Designing a minibinder against Klosneuvirinae eIF-2 beta

The target was eukaryotic translation initiation factor eIF-2 beta from Klosneuvirinae.

Target sequence: MSKKINIEGIMDVSDPFYRYTMTKLNVVRQKNKTVIDNLDLVCKDLERDPKLLIDFYKKKFSVSMIFKEGVLSTSADIAYDRFYSALREFIEYYVLCEQCKLPETIIDVKDNKMMLNCKCCSKVTIKTLKK

Starting binder: GALDKINGMSLDAAADVVEKVLDKATDKLGKGHSKSLVKEIQLKNLYHLRALVLRIKKEGKYSKKEEAELLKEFAKSKIKNARKILKANQ

Predicted starting complex, target first:
């Protein structure tokens, strides 16, 4: 069952006018692998290409990962809290506007750089992709 | 008051009225404070108003009456917040 959570650490979650939610990562331990079975839903809520988050996870944890049909898997033993902590880092870098801290941004990636265009404050932020 | 005029307006037109109401209220509350502090409050309110409008459009589940009610409550909340910020910076 997909569960929605507030995007924590980003906004005052008690403010009813700025509540932004996303699908909670569903991390499942299987015999010899760790699986996130709803990565595509999380990325849909964040309005980001799953490839961007997957590449971030691969770099962060220095492990190989397989993404197939919306499901991410790895042989590494990685707990939910580590995936969630890394996801919060990803949101801060790739989703939030640096000026107004709102997640209403449009991303454009080219030439190993990204451009965030904020729909709320019109700030344009150019950053290198984290590697 | 001035916010009652947004009943029946399009979402974008109602938001324009709310922006003007917030700016005028913040100007009044900000008499005796630096212009930069007043401007900072007004910009933050504008950005958050735009965020609310985007959320309303994206969710697509609100009647015009519900949209107007949300915008009125937003405006009241932001005026109260502006008053608190300005008092704390006296």

Every structure and outcome here was predicted by computation, with each design judged at its interface, and nothing was measured.

1. The first candidate made the binder edits L52K and F74R. L52 had only grazed target F17, while F74 rested against it. The predicted effect was strongly negative. No reliable bound pose emerged, perhaps because two positive charges made poor replacements for hydrophobic groups beside an aromatic ring.

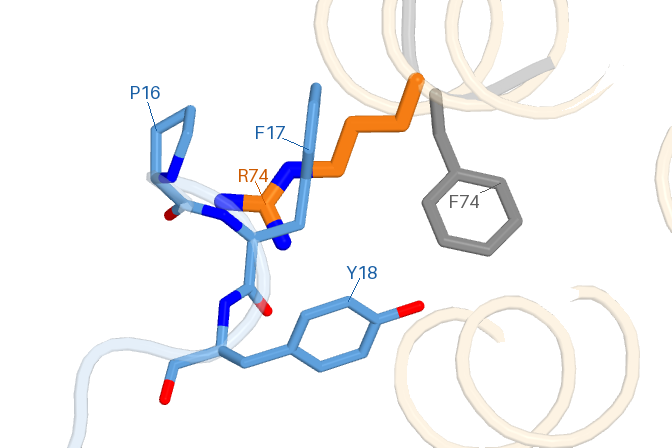
F74R laid onto the earlier pose near target P16, F17 and Y18, with the old side chain gray, the new one orange and target residues blue. Here and below, any dashes link polar atoms that lie close in one sampled model; the description keeps to bonds found in a majority of the models.

2. Y47H and H48R changed a tyrosine lying against target C100, C120 and C121 and a histidine touching target Y18 and L102. By the model, this candidate was far less likely to bind. It could not be placed with confidence. A smaller ring at 47 may have covered too little surface, or arginine may have fitted poorly at 48.

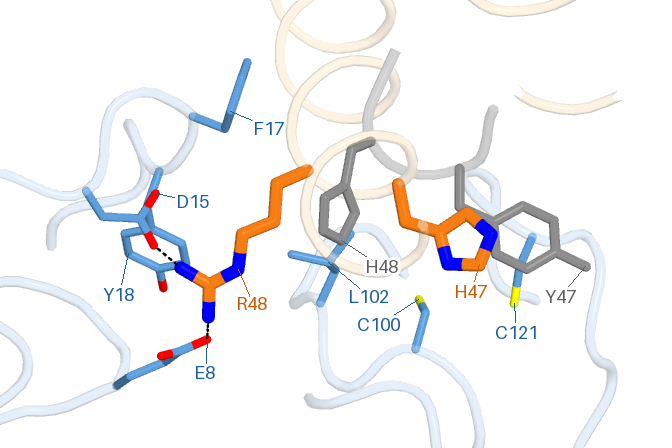
Y47H and H48R near target Y18, C100, L102 and C121.

3. Y47W changed the same tyrosine, and R55Q replaced an arginine resting on target Y20. The pair was predicted to strengthen binding and became the working design. W47 lay against target Q99, C100 and C121, while Q55 touched target R19 and Y20 and hydrogen-bonded to the R19 backbone. The broader ring, the new hydrogen bond or the removal of a positive charge near R19 could each have helped.

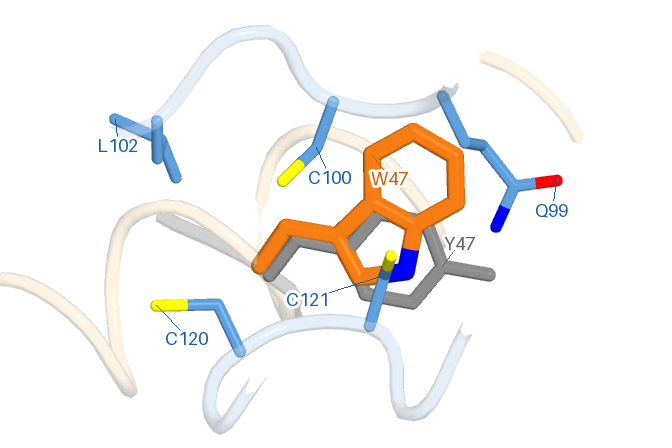
Y47W beside target Q99, C100, C120 and C121.

4. W47Q replaced the tryptophan on target Q99, C100 and C121, and Q55R reverted the glutamine bonded to the target R19 backbone. This was expected to be a much weaker binder, and no dependable pose was found. It differed from the starting design only by glutamine in place of tyrosine at 47, suggesting that a flexible polar chain suited that spot poorly.

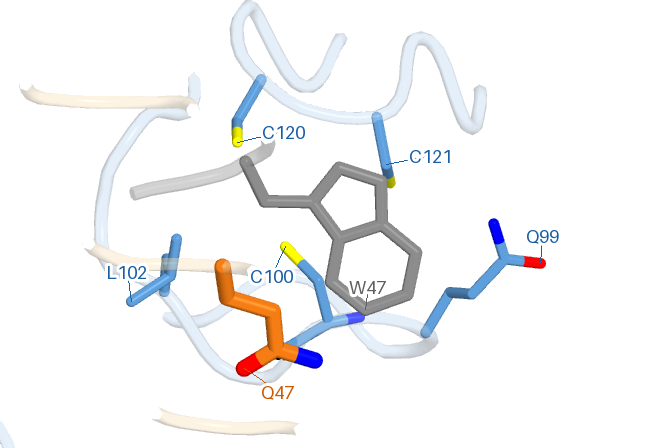
W47Q beside target Q99, C100 and C121.

5. Next came R50L and K78P. R50 had hydrogen-bonded to the backbone of target C120, and K78 had formed a salt bridge with target D15. The edits were predicted to diminish binding sharply, leaving the binder's placement uncertain. Neither new side chain could make those polar interactions, and proline may also have distorted the binder's third helix.

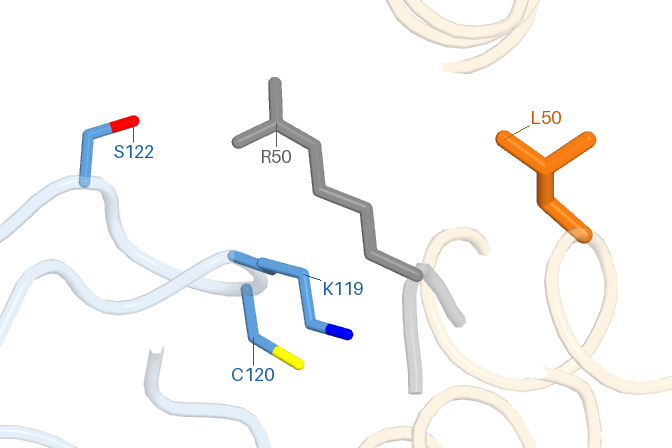
R50L laid onto the earlier pose near target K119, C120 and S122.

6. E73F replaced a glutamate leaning on target F17, and K78R changed the lysine paired with target D15. The model made binding far less likely and gave no trustworthy pose. Since arginine preserved the charge, phenylalanine seemed the likelier cause, though the edits were not tested separately.

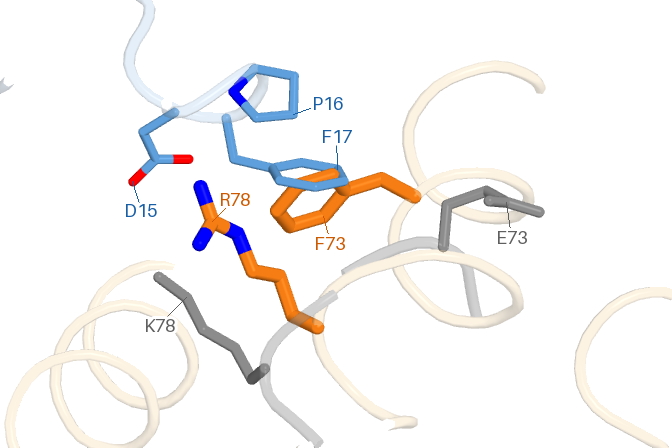
E73F and K78R laid onto the earlier pose near target D15, P16 and F17.

7. W47Y changed the ring on target Q99, C100 and C121, while E73F again replaced the glutamate beside target F17. A large negative effect was predicted, with no convincing bound arrangement. Tyrosine had formed an interface in the starting design, so suspicion again fell on E73F, although the smaller ring at 47 could have contributed.

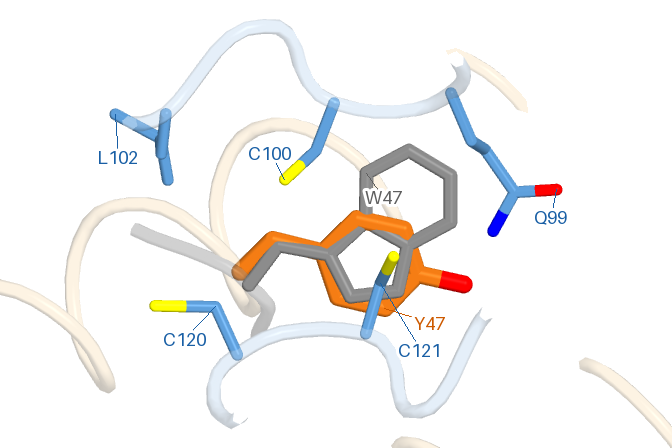
W47Y near target Q99, C100, C120 and C121.

8. E73W and K78Q altered the residues touching target F17 and D15, respectively. This candidate was expected to be a weaker binder. It adopted a different pose, in which W73 hydrogen-bonded to target D108 and contacted target V109, K110, K113, M114 and M115, while Q78 hydrogen-bonded to target N117. A large aromatic at 73 may have favored a competing surface just as the salt bridge to the original site was removed.

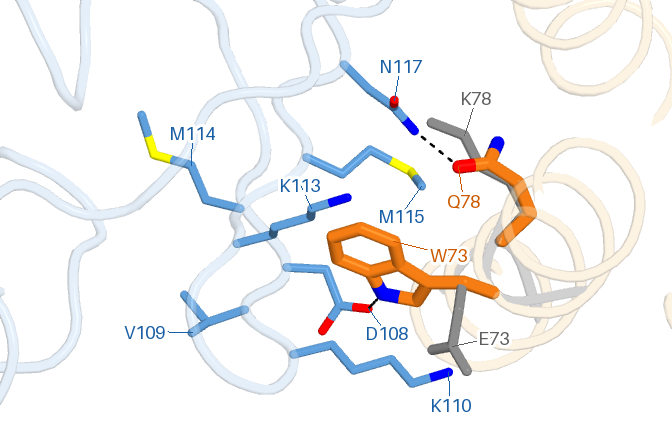
E73W and K78Q, with the two binders overlaid, near target D108, M114, M115 and N117.

9. W47L and Q55I put aliphatic side chains in place of the ring on target Q99, C100 and C121 and the amide bonded to target R19. They were predicted to weaken binding greatly. L47 reached target C120 and C121, and I55 still touched target R19 and Y20 but without the hydrogen bond. Binder A51 and L52 also lost their contacts with target L102 and F17, respectively. Hydrophobic character alone was apparently not enough.

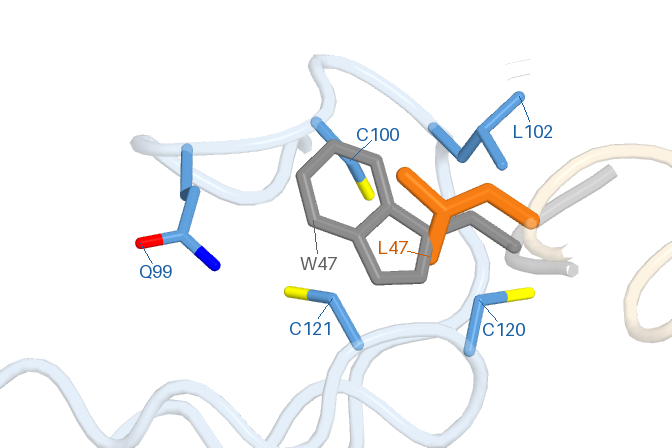
W47L near target Q99, C100, C120 and C121.

10. L52F and S77W enlarged two residues that both sat against target F17 in the working design. The edits were predicted to boost binding, and both were carried forward alongside W47 and Q55. F52 contacted target F17 and R19, while W77 spread across target S14, D15, P16 and F17. Fuller coverage of this loop probably explained the gain, though neither ring could be credited alone.

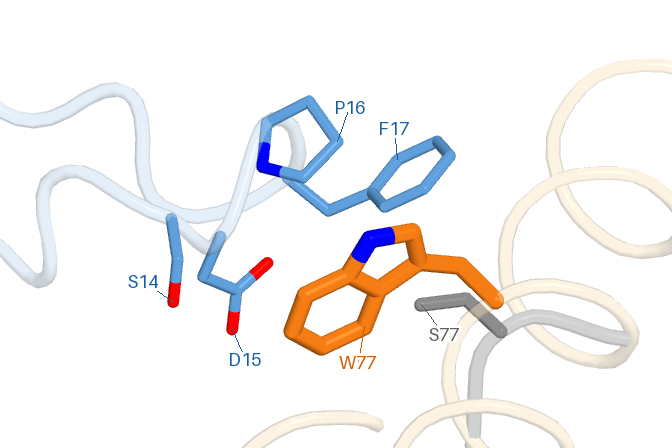
S77W beside target S14, D15, P16 and F17.

11. W47I replaced the tryptophan on target Q99, C100 and C121, and E59K reversed the charge of a glutamate salt-bridged to target R19. Binding became much less likely, by the model. I47 kept only the two cysteines, K59 found no steady partner, and binder H48 and A51 both lost contact with target L102. Reduced coverage at 47 and a positive charge near R19 were both plausible causes.

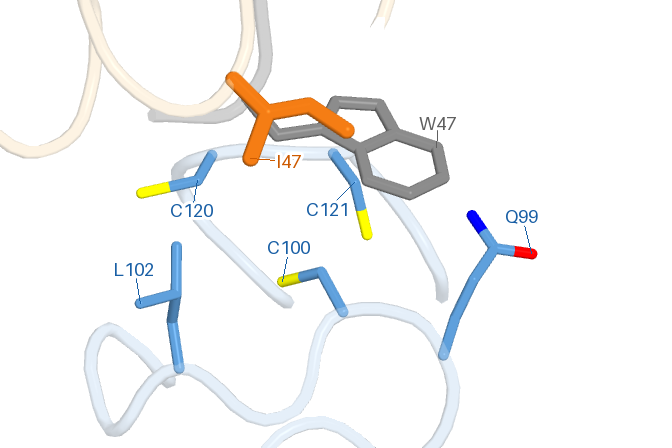
W47I near target Q99, C100, L102 and C121.

12. L54E changed a leucine lying against target E104 and K119, and F74M changed the ring on target F17. The predicted effect was heavily negative. E54 gained a salt bridge to K119 but sat close to the negative E104, while M74 still touched F17. Repulsion may have outweighed the new ion pair, and methionine may have matched F17 less well than a ring did.

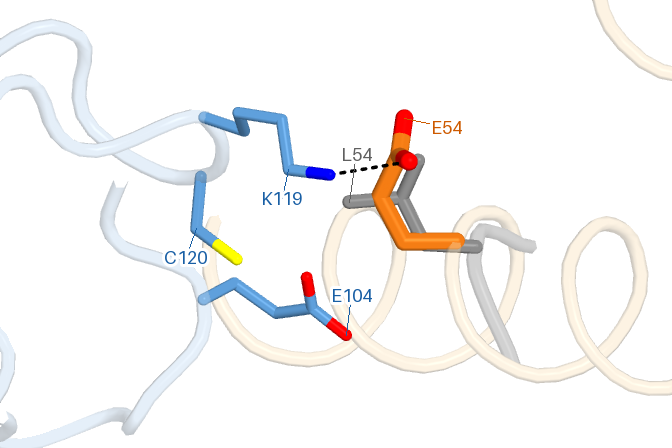
L54E beside target E104, K119 and C120.

13. Q55S and K58S shortened two side chains. Q55 had by now hydrogen-bonded to the backbones of target F17 and R19, and K58 had formed salt bridges with target E47 and E104, despite lying near target K119. A far weaker binder was expected. S55 merely touched R19, and S58 made no lasting contact. Serine was probably too short to make either set of polar interactions.

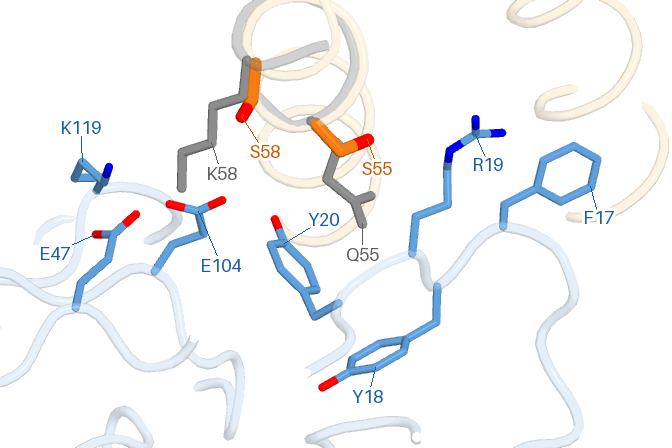
Q55S and K58S near target F17, R19, E47 and E104.

14. F52L reverted the ring on target F17 and R19, while L54N replaced the leucine against target E104 and K119. Together they were predicted to weaken binding. L52 kept only F17, and N54 hardly reached the target. Binder H48 gained a contact with target M11, but binder A51 lost target Y20 and L102, and binder K58 lost its bridge to E104. The two hydrophobic side chains may have helped seat their neighbors.

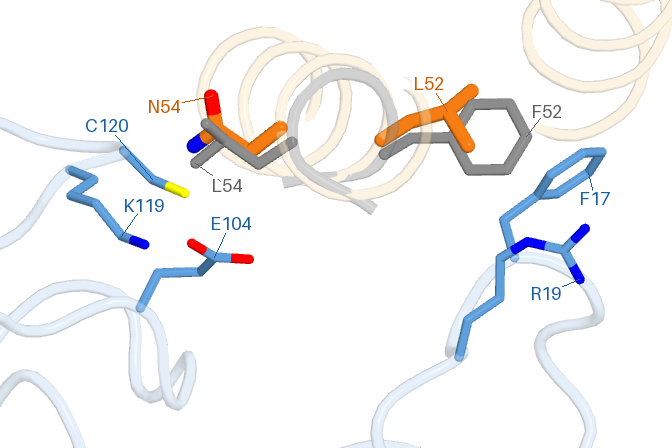
L54N and F52L near target F17, R19, E104 and K119.

15. R50Q changed the arginine bonded to the target C120 backbone, and K61Y changed a binder loop residue with no steady target contact. The model rated this candidate less likely to bind. Q50 still touched C120 but lacked the hydrogen bond, and Y61 found no stable partner, making the lost bond the likelier explanation.

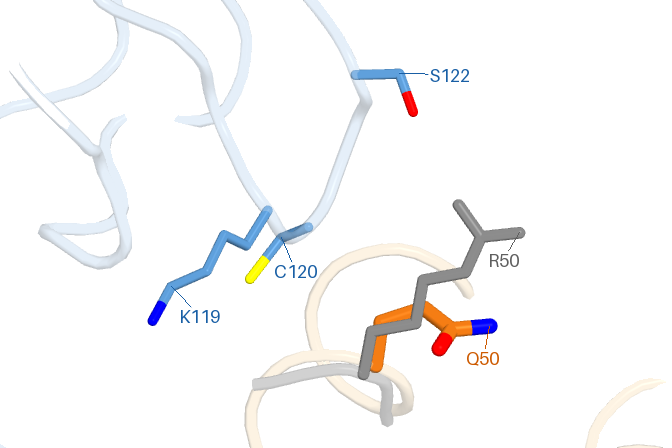
R50Q near target K119, C120 and S122.

16. K58Q replaced the lysine bridging target E47 and E104, and L70F enlarged a residue that only brushed target F17. These edits were predicted to diminish binding substantially. Q58 scarcely touched target E104 and K119, and F70 remained marginal. Binder A51 also lost target L102, and binder Q55 lost its bond to the target R19 backbone. As with serine, removing the charge at 58 probably loosened an important anchor.

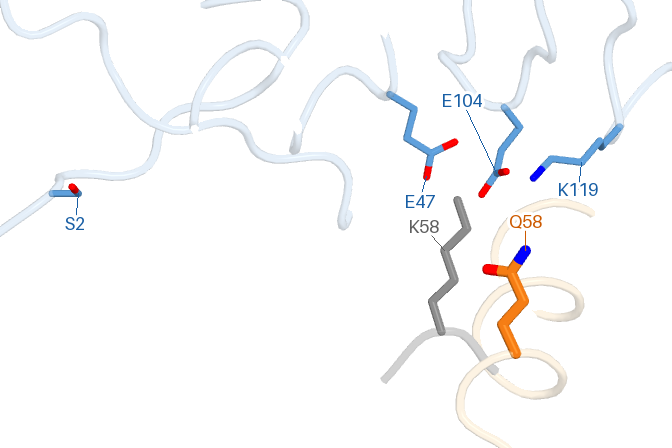
K58Q near target E47, E104 and K119.

17. Y62F changed a binder loop tyrosine that skimmed target R19, and K78N replaced the lysine paired with target D15. The predicted effect was negative. F62 made the same glancing contact, whereas N78 had no steady partner, pointing to the missing salt bridge as the probable cost.

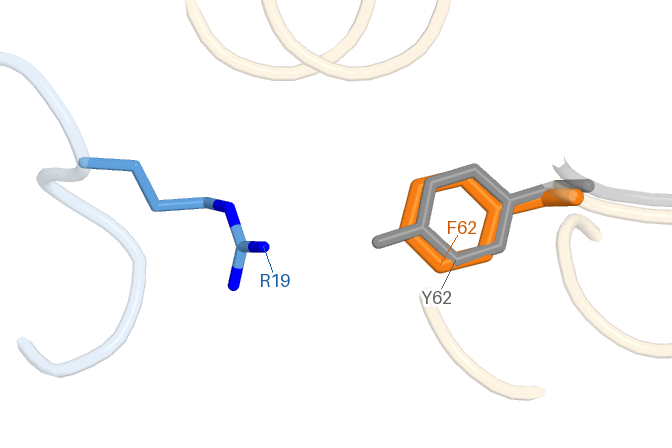
Y62F beside target R19.

The best design overall was candidate 10, carrying Y47W, L52F, R55Q and S77W. It was expected to be a much stronger binder than the starting design, and its interface was modelled with confidence.

Final binder: GALDKINGMSLDAAADVVEKVLDKATDKLGKGHSKSLVKEIQLKNLWHLRAFVLQIKKEGKYSKKEEAELLKEFAKWKIKNARKILKANQ

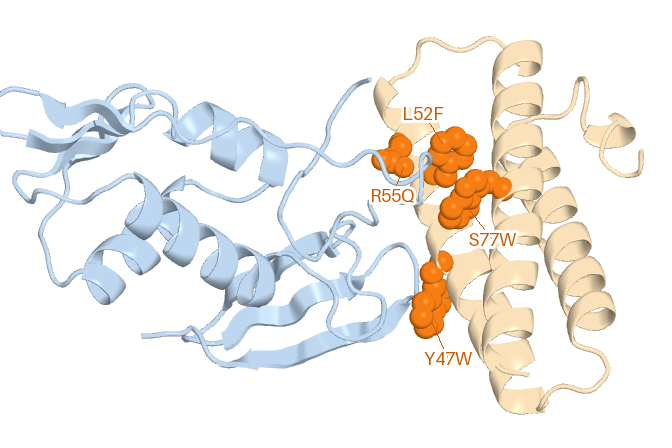
The whole final complex, with the target pale blue, the binder pale orange and side chains that differ from the start shown as orange spheres.

The predictions favored a binder that covered the target's loops with aromatic rings and secured them with polar side chains long enough to reach. On the binder's second helix, that meant tryptophan at 47 against target Q99, C100 and C121, phenylalanine at 52 against target F17 and R19, and leucine at 54 between the opposite charges of target E104 and K119. Binder H48 and A51 stayed close to target L102. Arginine at 50 and glutamine at 55 supplied hydrogen bonds to the target backbone, while lysine at 58 paired with target E47 and E104, and glutamate at 59 with target R19. On the third helix, the preferred residues were E73 and F74 against target F17, W77 across target S14 to F17, and K78 opposite target D15.

The predictions disfavored smaller side chains at 47, aromatics at 73, polar residues at 54, positive charges at 52 and 74, and edits that removed the backbone hydrogen bonds or salt bridges. Because the edits came in pairs, these preferences for individual positions remained inferences.